Client: The target is 4a-hydroxytetrahydrobiopterin dehydratase from an alphaproteobacterium, and the binder is an antibody Fv. Here are the two sequences.

Target: MDPICEACLETADPADQKDIDAFTASSKEWMLVVEDNTPKLTKVYKFANFEEAQDYTNKVSRLAEDVGHHPVIVLQWGSVQVTWWSHKIKNIHPLDLILAERCDLAYAETKQIQV
Starting antibody, heavy then light: VH: EVQLQQSGPELVKPGASVKMSCKASGYTFTKKDMHWVKQKPGQGLEWIGYINPKYGETKYNEKFKGKATLTSDKSSSTAYMELSSLTSEDSAVYYCARGFTPSYWGQGTLVTVSA VL: DIVMTQSPATLSVTPGDRVSLSCRASQSIMEFVHWYRQKSHESPRLLIKYVRFLRSGIPSRFSGSGSGSDFTLSINSVEPEDVGVYYCQNSFVLPLTFGSGTKLEIK

Folding the sequences together gives this model.
């Protein structure tokens, strides 16, 4: 049984600006950028080495598969950049906000950070 | 202002068919999926299916395959649902609703199946 | 099909009370849950989508939380106009499914 990816549909409604603003205010390392008239959420995560970065990338990839909605991931030695947006509506969808937060949780798991 | 105006109540006999309408205004009809929901008196909500008005694509709850037929007319911005082989179990209010998480609902069409 | 189980079936409260309405999915639906209120003789009204995103025009006393299979709608100070039946909805997979509802009443 495949999940519905509403964010993947031309018919999806974008996130309300108030929700985007609240997210960027509380999640300060996520940046809202505009590329080709398309707002996107992006964050760079830092790691000790390539293997740790790869482990994180695999967690983000599994999350994307579970939901049926996928980010751009740039994996480098010691860093991963993750970018979320909804291509068909050329905008941010509520699911993009949720998945960005899940990416932060996956980072904490990978780093085994006590906050 | 988005509005979904449904056709009036129907009193019908068992075995007959009924076709109801949902006229949309205040948005581009072909850009949003139209869903239909059943509610028997004093009971909860049951999803019937949706139509994509741009392409005519439909998806049905398996429970309503063979019972409900969803169509639409782009030129009149109207979605239709036909119920066939009516029984007393089909007596309910039927809503049209825009999208997978509908912010906009029609006022409902009451169907009463009576011998 | 994903079964959405709501509890309690009826909740009788006094204006000003803080209330929580429960919704449980029969399997994980991640954050693909939405909440509606239906007043007597009216269409359902969307309150919250994707667990916690409040629809514009809905009072801030409404909030949502949860993840996976357990979800909560909270009203931090109930007002008389909040009476009605509250439904949660799955949109993770088809068919879309609604909970059985929680009726909120004022004593």
């Amino acid at each position: 049984m495949d999940p519905i990816c509403e964010a993947c549909l031309e018919t999806a409604d974008p996130a309300d600006q108030k929700d985007i603003d609240a997210f960027t205010a509380s999640s300060k390392e996520w940046m809202l950028v505009v590329e080709d008239n398309t707002p996107k959420l992006t964050k760079v995560y830092k790691f000790a080495n390539f293997e740790e970065a790869q482990d994180y990338t695999n967690k983000v990839s599994r999350l994307a598969e579970d939901v049926g909605h996928h980010p751009v991931i740039v994996l480098q030695w010691g860093s991963v950049q993750v970018t979320w947006w909804s291509h068909k509506i050329k905008n941010i969808h509520p699911l993009d906000l949720i998945l960005a937060e899940r990416c932060d949780l996956a980072y904490a798991e990978t780093k085994q950070i006590q906050v | 202002e988005v509005q979904l105006q449904q056709s009036g109540p129907e009193l019908v006999k068992p075995g007959a068919s009924v076709k109801m309408s949902c006229k949309a205004s205040g948005y581009t009809f072909t850009k949003k999926d139209m869903h239909w929901v059943k509610q028997k008196p004093g009971q909860g909500l049951e999803w019937i299916g949706y139509i994509n008005p741009k392409y005519g694509e439909t998806k049905y709850n398996e429970k309503f395959k063979g019972k409900a037929t969803l169509t639409s007319d782009k030129s009149s911005s109207t979605a239709y649902m036909e119920l066939s082989s009516l029984t007393s179990e089909d007596s309910a209010v039927y809503y049209c609703a825009r999208g997978f998480t509908p912010s906009y609902w029609g006022q409902g069409t009451l169907v009463t199946v009576s011998a | 099909d994903i079964v959405m189980t709501q509890s309690p079936a009826t909740l009788s409260v006094t204006p000003g009370d803080r209330v929580s309405l429960s919704c449980r999915a029969s399997q994980s639906i991640m954050e693909f849950v939405h909440w509606y209120r239906q007043k007597s003789h009216e269409s359902p009204r969307l309150l919250i989508k994707y667990v916690r995103f409040l629809r514009s025009g809905i009072p801030s006393r409404f909030s949502g939380s949860g993840s996976g299979s357990d979800f909560t709608l909270s009203i931090n100070s109930v007002e008389p106009e909040d009476v009605g039946v509250y439904y949660c909805q799955n949109s993770f997979v088809l068919p879309l499914t609604f909970g059985s509802g929680t009726k909120l009443e004022i004593k």

Client: Where does it sit, and how far can we trust the picture?

Consultant: Everything here is computed: the complexes are predicted structures, and each mutant is judged by how its modelled interface scores, not by a measurement. Residues are numbered sequentially along each chain. In the model, the heavy chain covers the target's acidic N-terminal stretch: K54 pairs with target E10, K32 with target D13, and F100 packs against target I4, E6 and L9. The light chain covers a greasier surface, with Y50 and F53 around target H93, P94 and I98, F92 on target P3, and M30 and F32 near target V67. At the edge, light R52 pairs with target E101.

Client: Start with light R55H, in CDR-L2. Is it expected to be affinity-enhancing or affinity-reducing?

Consultant: Expected to be neither; it ranks level with the starting design, which stays the current lead. R55 has no steady contact with the target, and H55 makes none either, so there is little to gain or lose.

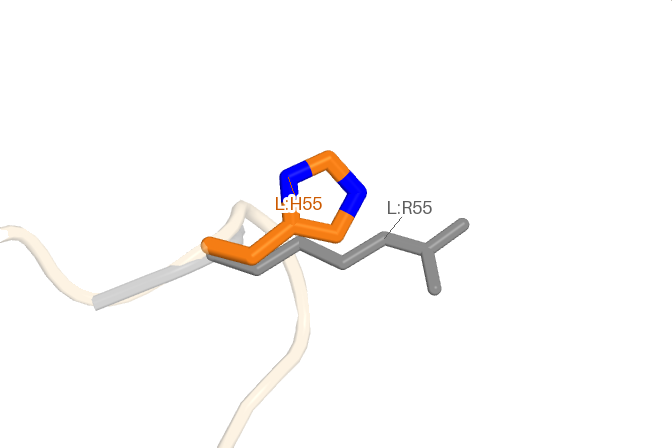
Light R55H, with the old side chain in gray and the new one in orange; no target residue is close enough to be drawn. Throughout, dashed lines are the polar contacts of just the one model drawn; the discussion ignores those that don't recur across predictions.

Client: Now heavy K32E, in CDR-H1. If that mutant were made, would it lose grip on the target?

Consultant: Yes, its grip is predicted to loosen, so the lead stands. K32 bridges to target D13, and its side chain hydrogen-bonds to the backbone of target T11 and A12. E32 keeps only a hydrogen bond and packing at T11. Neighbouring K31 picks up target E10, but K54 lets go of it. The likely reason is charge: an acid replaces a base beside an acidic stretch.

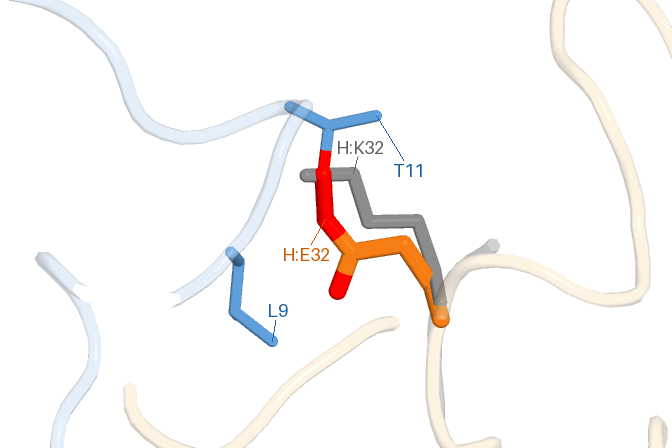
Heavy K32E near target L9 and T11, with the old binder laid onto the new pose.

Client: Light F92Y, in CDR-L3: does it leave binding intact?

Consultant: Yes, essentially untouched by the predictions, and the lead doesn't change. Y92 keeps the packing on target P3 and the backbone-to-backbone hydrogen bond with target I4. It adds a hydrogen bond to the backbone of target D66, with no visible benefit in the ranking. The aromatic ring, present in both versions, may be what counts.

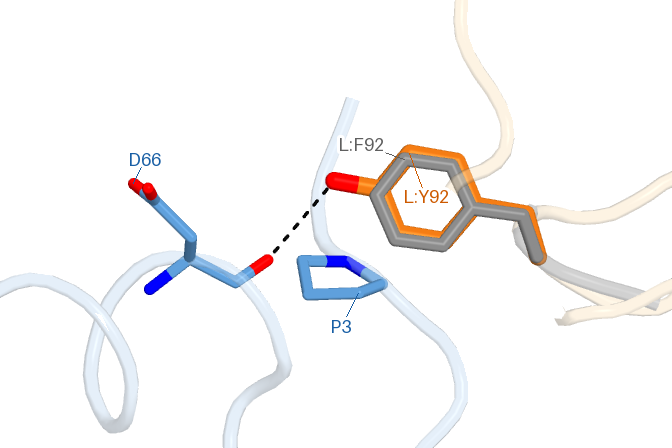
Light F92Y beside target P3 and D66.

Client: How is the thermodynamic favourability of binding affected by light M30E, in CDR-L1?

Consultant: It is predicted to go up, and M30E becomes the current lead. M30 packs on target D66 and V67. E30 still packs on V67 and gains a salt bridge with target R102, though it also sits near D66, which carries the same charge. The new bridge plausibly outweighs that repulsion.

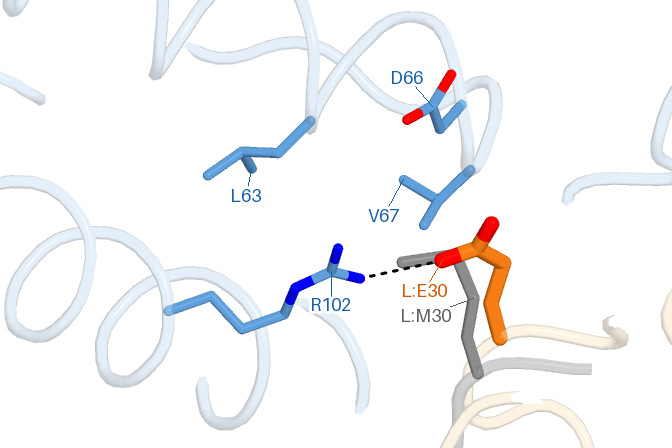
Light M30E among target L63, D66, V67 and R102.

Client: On that lead, say whether light Y50Q, in CDR-L2, hurts or helps binding to the target.

Consultant: It hurts, according to the model, and is not carried forward. Y50 hydrogen-bonds to target E6 and packs on H93, P94 and I98. Q50 reaches P94, L95 and I98 but loses both E6 and H93. Glutamine is polar but has no aromatic ring, which probably suits this greasy patch less well.

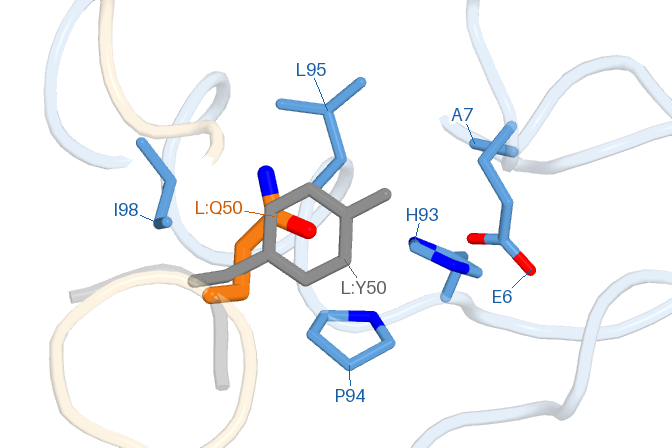
Light Y50Q with target E6, A7, H93, P94, L95 and I98.

Client: Light F53L, also in CDR-L2. Is it an upgrade?

Consultant: No, a predicted downgrade, so M30E remains the lead. F53 packs across target D19, P94, L97 and I98, while L53 holds only P94 and I98. Leucine is just as greasy but smaller and not flat, so it seems to cover less of the surface.

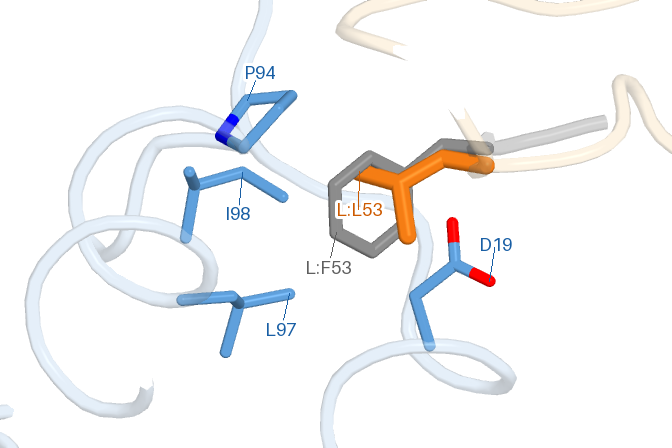
Light F53L against target D19, P94, L97 and I98.

Client: Back to the heavy chain and CDR-H1, with K31I. Enhancing or reducing?

Consultant: Expected to be reducing; the lead holds. K31 only grazes target E10 and T11, and I31 only grazes T11, so the direct change is small. In the same model heavy R98 also loses its salt bridge with target D13. Removing a positive charge near these acids is a reasonable explanation, not a proven one.

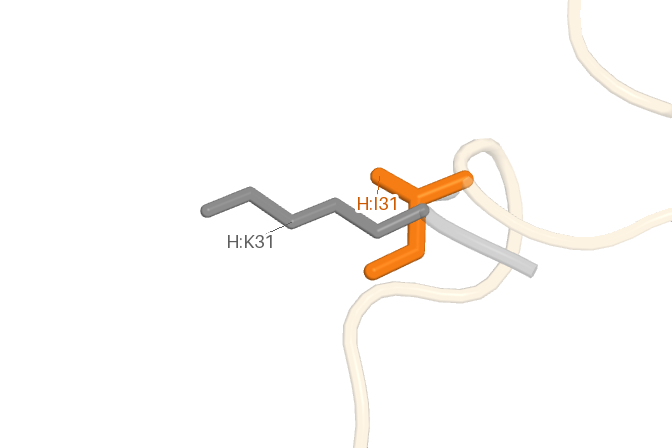
Heavy K31I, with no target residue close enough to be drawn.

Client: Position 30 of the light chain again, now E30G. Would that mutant lose its grip?

Consultant: Yes, the model expects it to loosen, and E30 stays in the lead. G30 has no steady contact with the target: the packing on V67 and the salt bridge with R102 both go, along with the awkward closeness to D66. With no side chain, glycine has nothing to replace them.

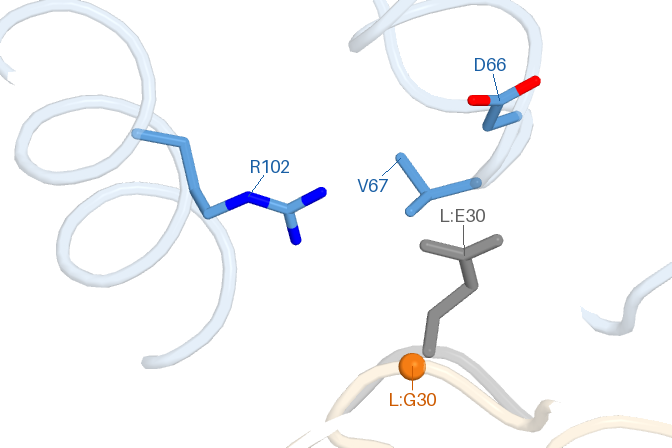
Light E30G near target D66, V67 and R102.

Client: And light Y50T: does it leave binding intact?

Consultant: No, it is predicted to impair binding badly, and is dropped. T50 packs on target P94 and I98 but loses E6 and H93, and heavy K54 loses its salt bridge with target E10 as well. Threonine is probably too small to fill tyrosine's place.

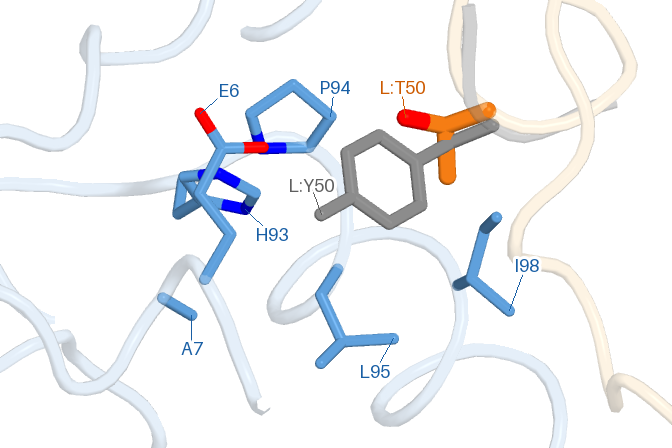
Light Y50T with target E6, A7, H93, P94, L95 and I98.

Client: Light R52L, in CDR-L2. What does it do to the favourability of binding?

Consultant: It is unaffected as far as the predictions can tell, so the lead stays put. R52 forms a salt bridge with target E101, and L52 has no steady contact at all. That bridge apparently adds little to the modelled binding.

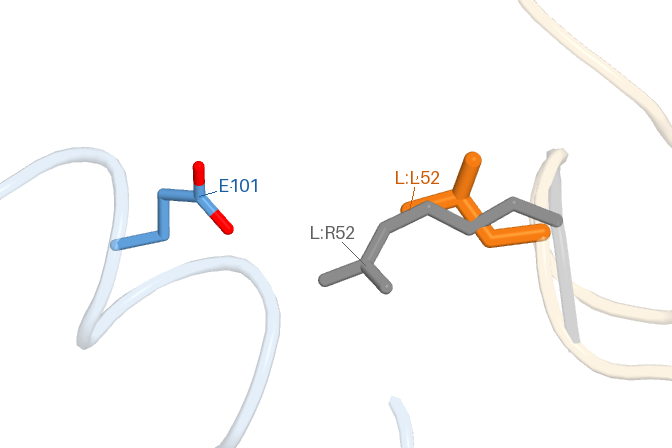
Light R52L beside target E101.

Client: Turn to CDR-H3 and heavy F100G. Does it hurt or help?

Consultant: It hurts, by prediction, and the lead is unchanged. F100 packs on target I4, E6 and L9; G100 merely brushes E6 and D13. Light Y50 also loses its packing on target I98. Losing a large greasy side chain is the likeliest cause.

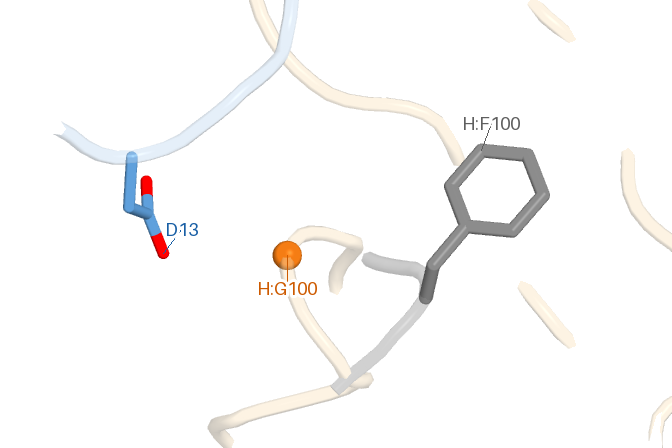
Heavy F100G near target D13, with the old binder laid onto the new pose.

Client: Then heavy F100S. Is that an upgrade?

Consultant: No, the model calls it a downgrade too, so F100 stays. S100 grazes only target E6, giving up I4 and L9, and heavy D33 loses its hydrogen bond to target T11. Serine is small and polar, and seems no substitute for a ring against I4 and L9.

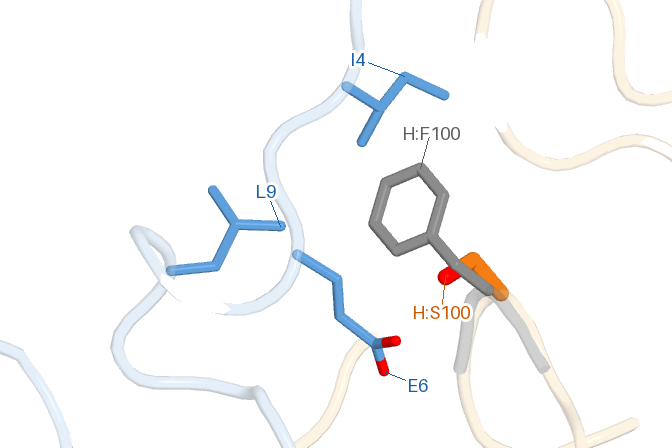
Heavy F100S facing target I4, E6 and L9.

Client: Heavy R98A, also in CDR-H3. Enhancing or reducing?

Consultant: Expected to be strongly reducing, and it goes no further. R98 forms a salt bridge with target D13, whereas A98 has no steady contact. Heavy K32 also drops its hydrogen bonds to the backbone of target T11 and A12. Losing the positive charge probably matters, though the side effects make it hard to say how much.

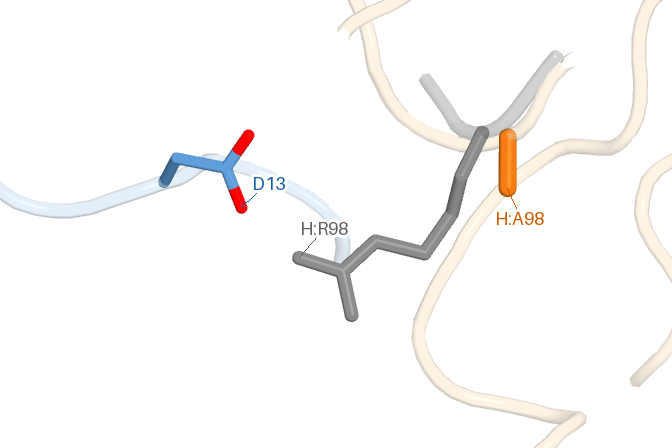
Heavy R98A beside target D13.

Client: Light S56R, in CDR-L2. Would this mutant lose grip?

Consultant: No, its grip is predicted to stay about the same, and the lead is kept. S56 hydrogen-bonds to target D16, which R56 only skims. Here too the R98–D13 salt bridge disappears, as does K32's hydrogen bond to A12, yet the ranking holds. So that bridge alone may not explain the R98A result.

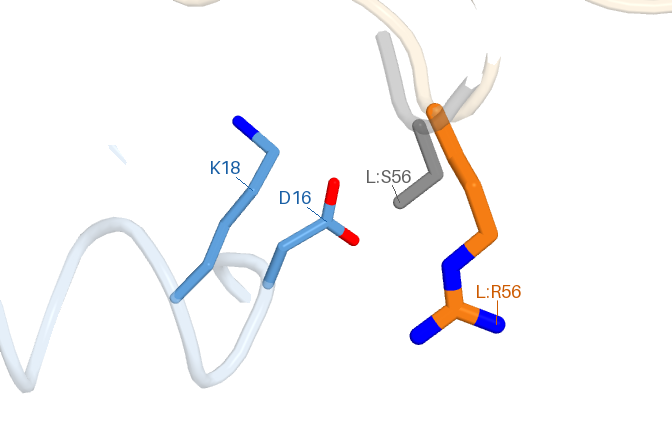
Light S56R near target D16 and K18.

Client: One more at light 50: does Y50I leave binding intact?

Consultant: No, it is predicted to impair it severely, and Y50 is retained. I50 packs only on target P94, losing E6, H93 and I98. Heavy T101 gains a hydrogen bond to E6, which doesn't rescue the mutant. Isoleucine is greasy but has neither tyrosine's ring nor its hydroxyl.

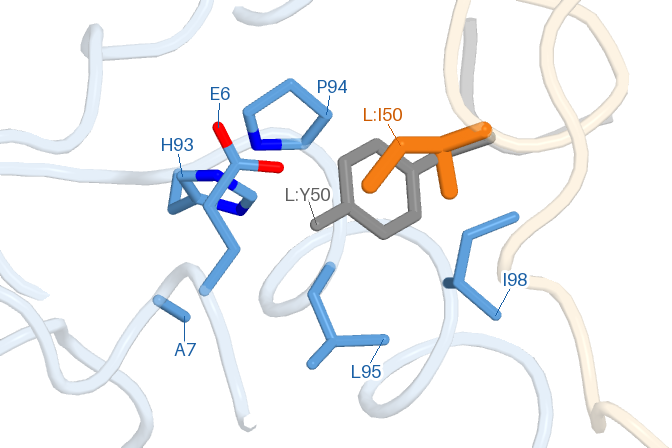
Light Y50I with target E6, A7, H93, P94, L95 and I98.

Client: How does light F32V, in CDR-L1, affect the favourability of binding?

Consultant: It is predicted to go up, so F32V joins M30E in the current lead. That isn't obvious from position 32 itself: F32 packs on target V67 and L95, while V32 barely reaches L95. Around it, E30 gains packing on D66, F92 on V67 and Y50 on L95, while Y50 loses I98 and heavy D33 loses its packing on T11. Perhaps the smaller side chain lets its neighbours settle closer, but the contacts don't settle the matter.

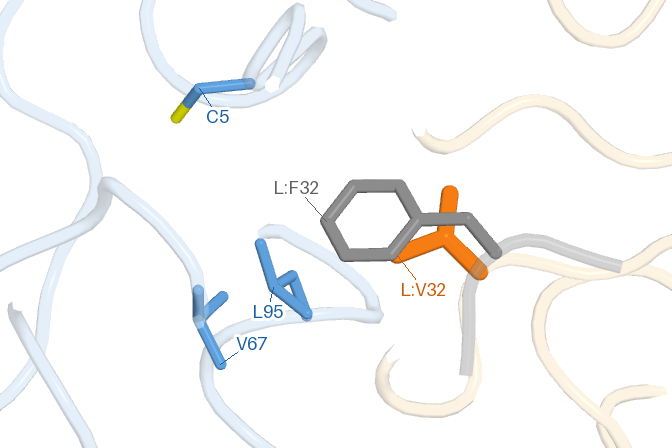
Light F32V near target C5, V67 and L95.

Client: On this new lead, does light F92D hurt or help?

Consultant: It hurts a great deal, in the model's view, and is rejected. F92 packs on target P3 and V67. D92 keeps only the backbone hydrogen bond with I4, and E30 loses its packing on D66. A charged side chain is a poor match for a greasy spot, and D66 nearby is acidic too.

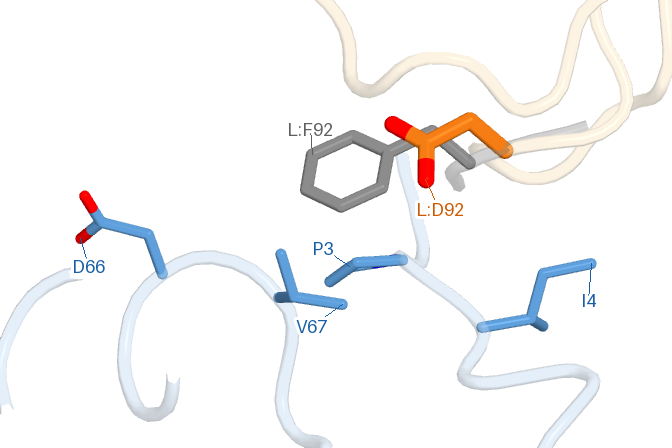
Light F92D around target P3, I4, D66 and V67.

Client: And light F92L: an upgrade?

Consultant: No, a predicted downgrade, which leaves the lead as it was. L92 shows the same contacts as F92, with P3, V67 and the backbone of I4, so the contact list doesn't explain the drop. Loss of the aromatic ring is a plausible reason.

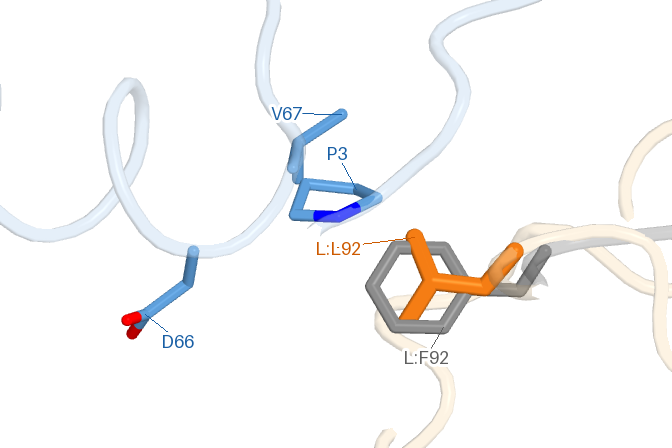
Light F92L beside target P3, D66 and V67.

Client: So which design comes out on top?

Consultant: The one carrying light M30E/F32V, predicted to bind better than the starting antibody.

Final antibody, heavy then light: VH: EVQLQQSGPELVKPGASVKMSCKASGYTFTKKDMHWVKQKPGQGLEWIGYINPKYGETKYNEKFKGKATLTSDKSSSTAYMELSSLTSEDSAVYYCARGFTPSYWGQGTLVTVSA VL: DIVMTQSPATLSVTPGDRVSLSCRASQSIEEVVHWYRQKSHESPRLLIKYVRFLRSGIPSRFSGSGSGSDFTLSINSVEPEDVGVYYCQNSFVLPLTFGSGTKLEIK

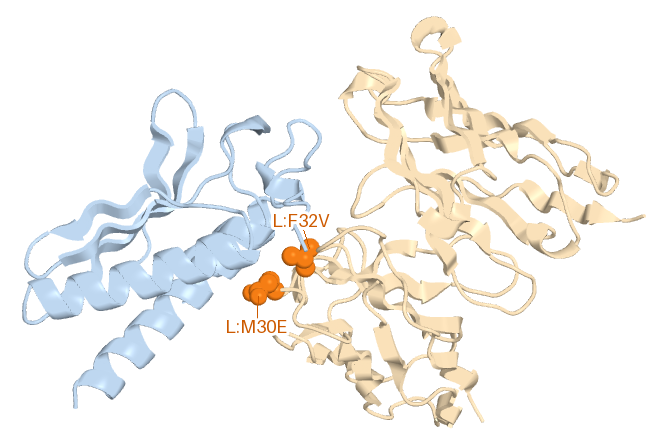
The whole final complex, target in pale blue and binder in pale orange, with the side chains that differ from the start as orange spheres.

Client: What does this target want from a binder?

Consultant: The predictions favor positive charge from the heavy chain against the acidic N-terminal stretch. K32 and R98 look important and K31 helpful, though changes at 31 and 98 also disturbed other contacts. Heavy 100 wants a large greasy side chain against I4, E6 and L9; glycine and serine both fall short.

On the light chain, position 50 favors tyrosine, since glutamine, threonine and isoleucine all lose E6 and H93. Position 53 prefers phenylalanine to leucine. Position 92 favors an aromatic ring, with phenylalanine and tyrosine level, leucine worse and aspartate far worse. Position 30 suits glutamate, which can reach R102, better than methionine or glycine. Position 32 prefers valine to phenylalanine, for reasons still unclear.

Light 52, 55 and 56 tolerated the single swap tried at each. What to avoid is an acid at heavy 32 or light 92, and small or non-aromatic replacements at light 50. Whether any of these antibodies truly binds remains unknown until someone measures it.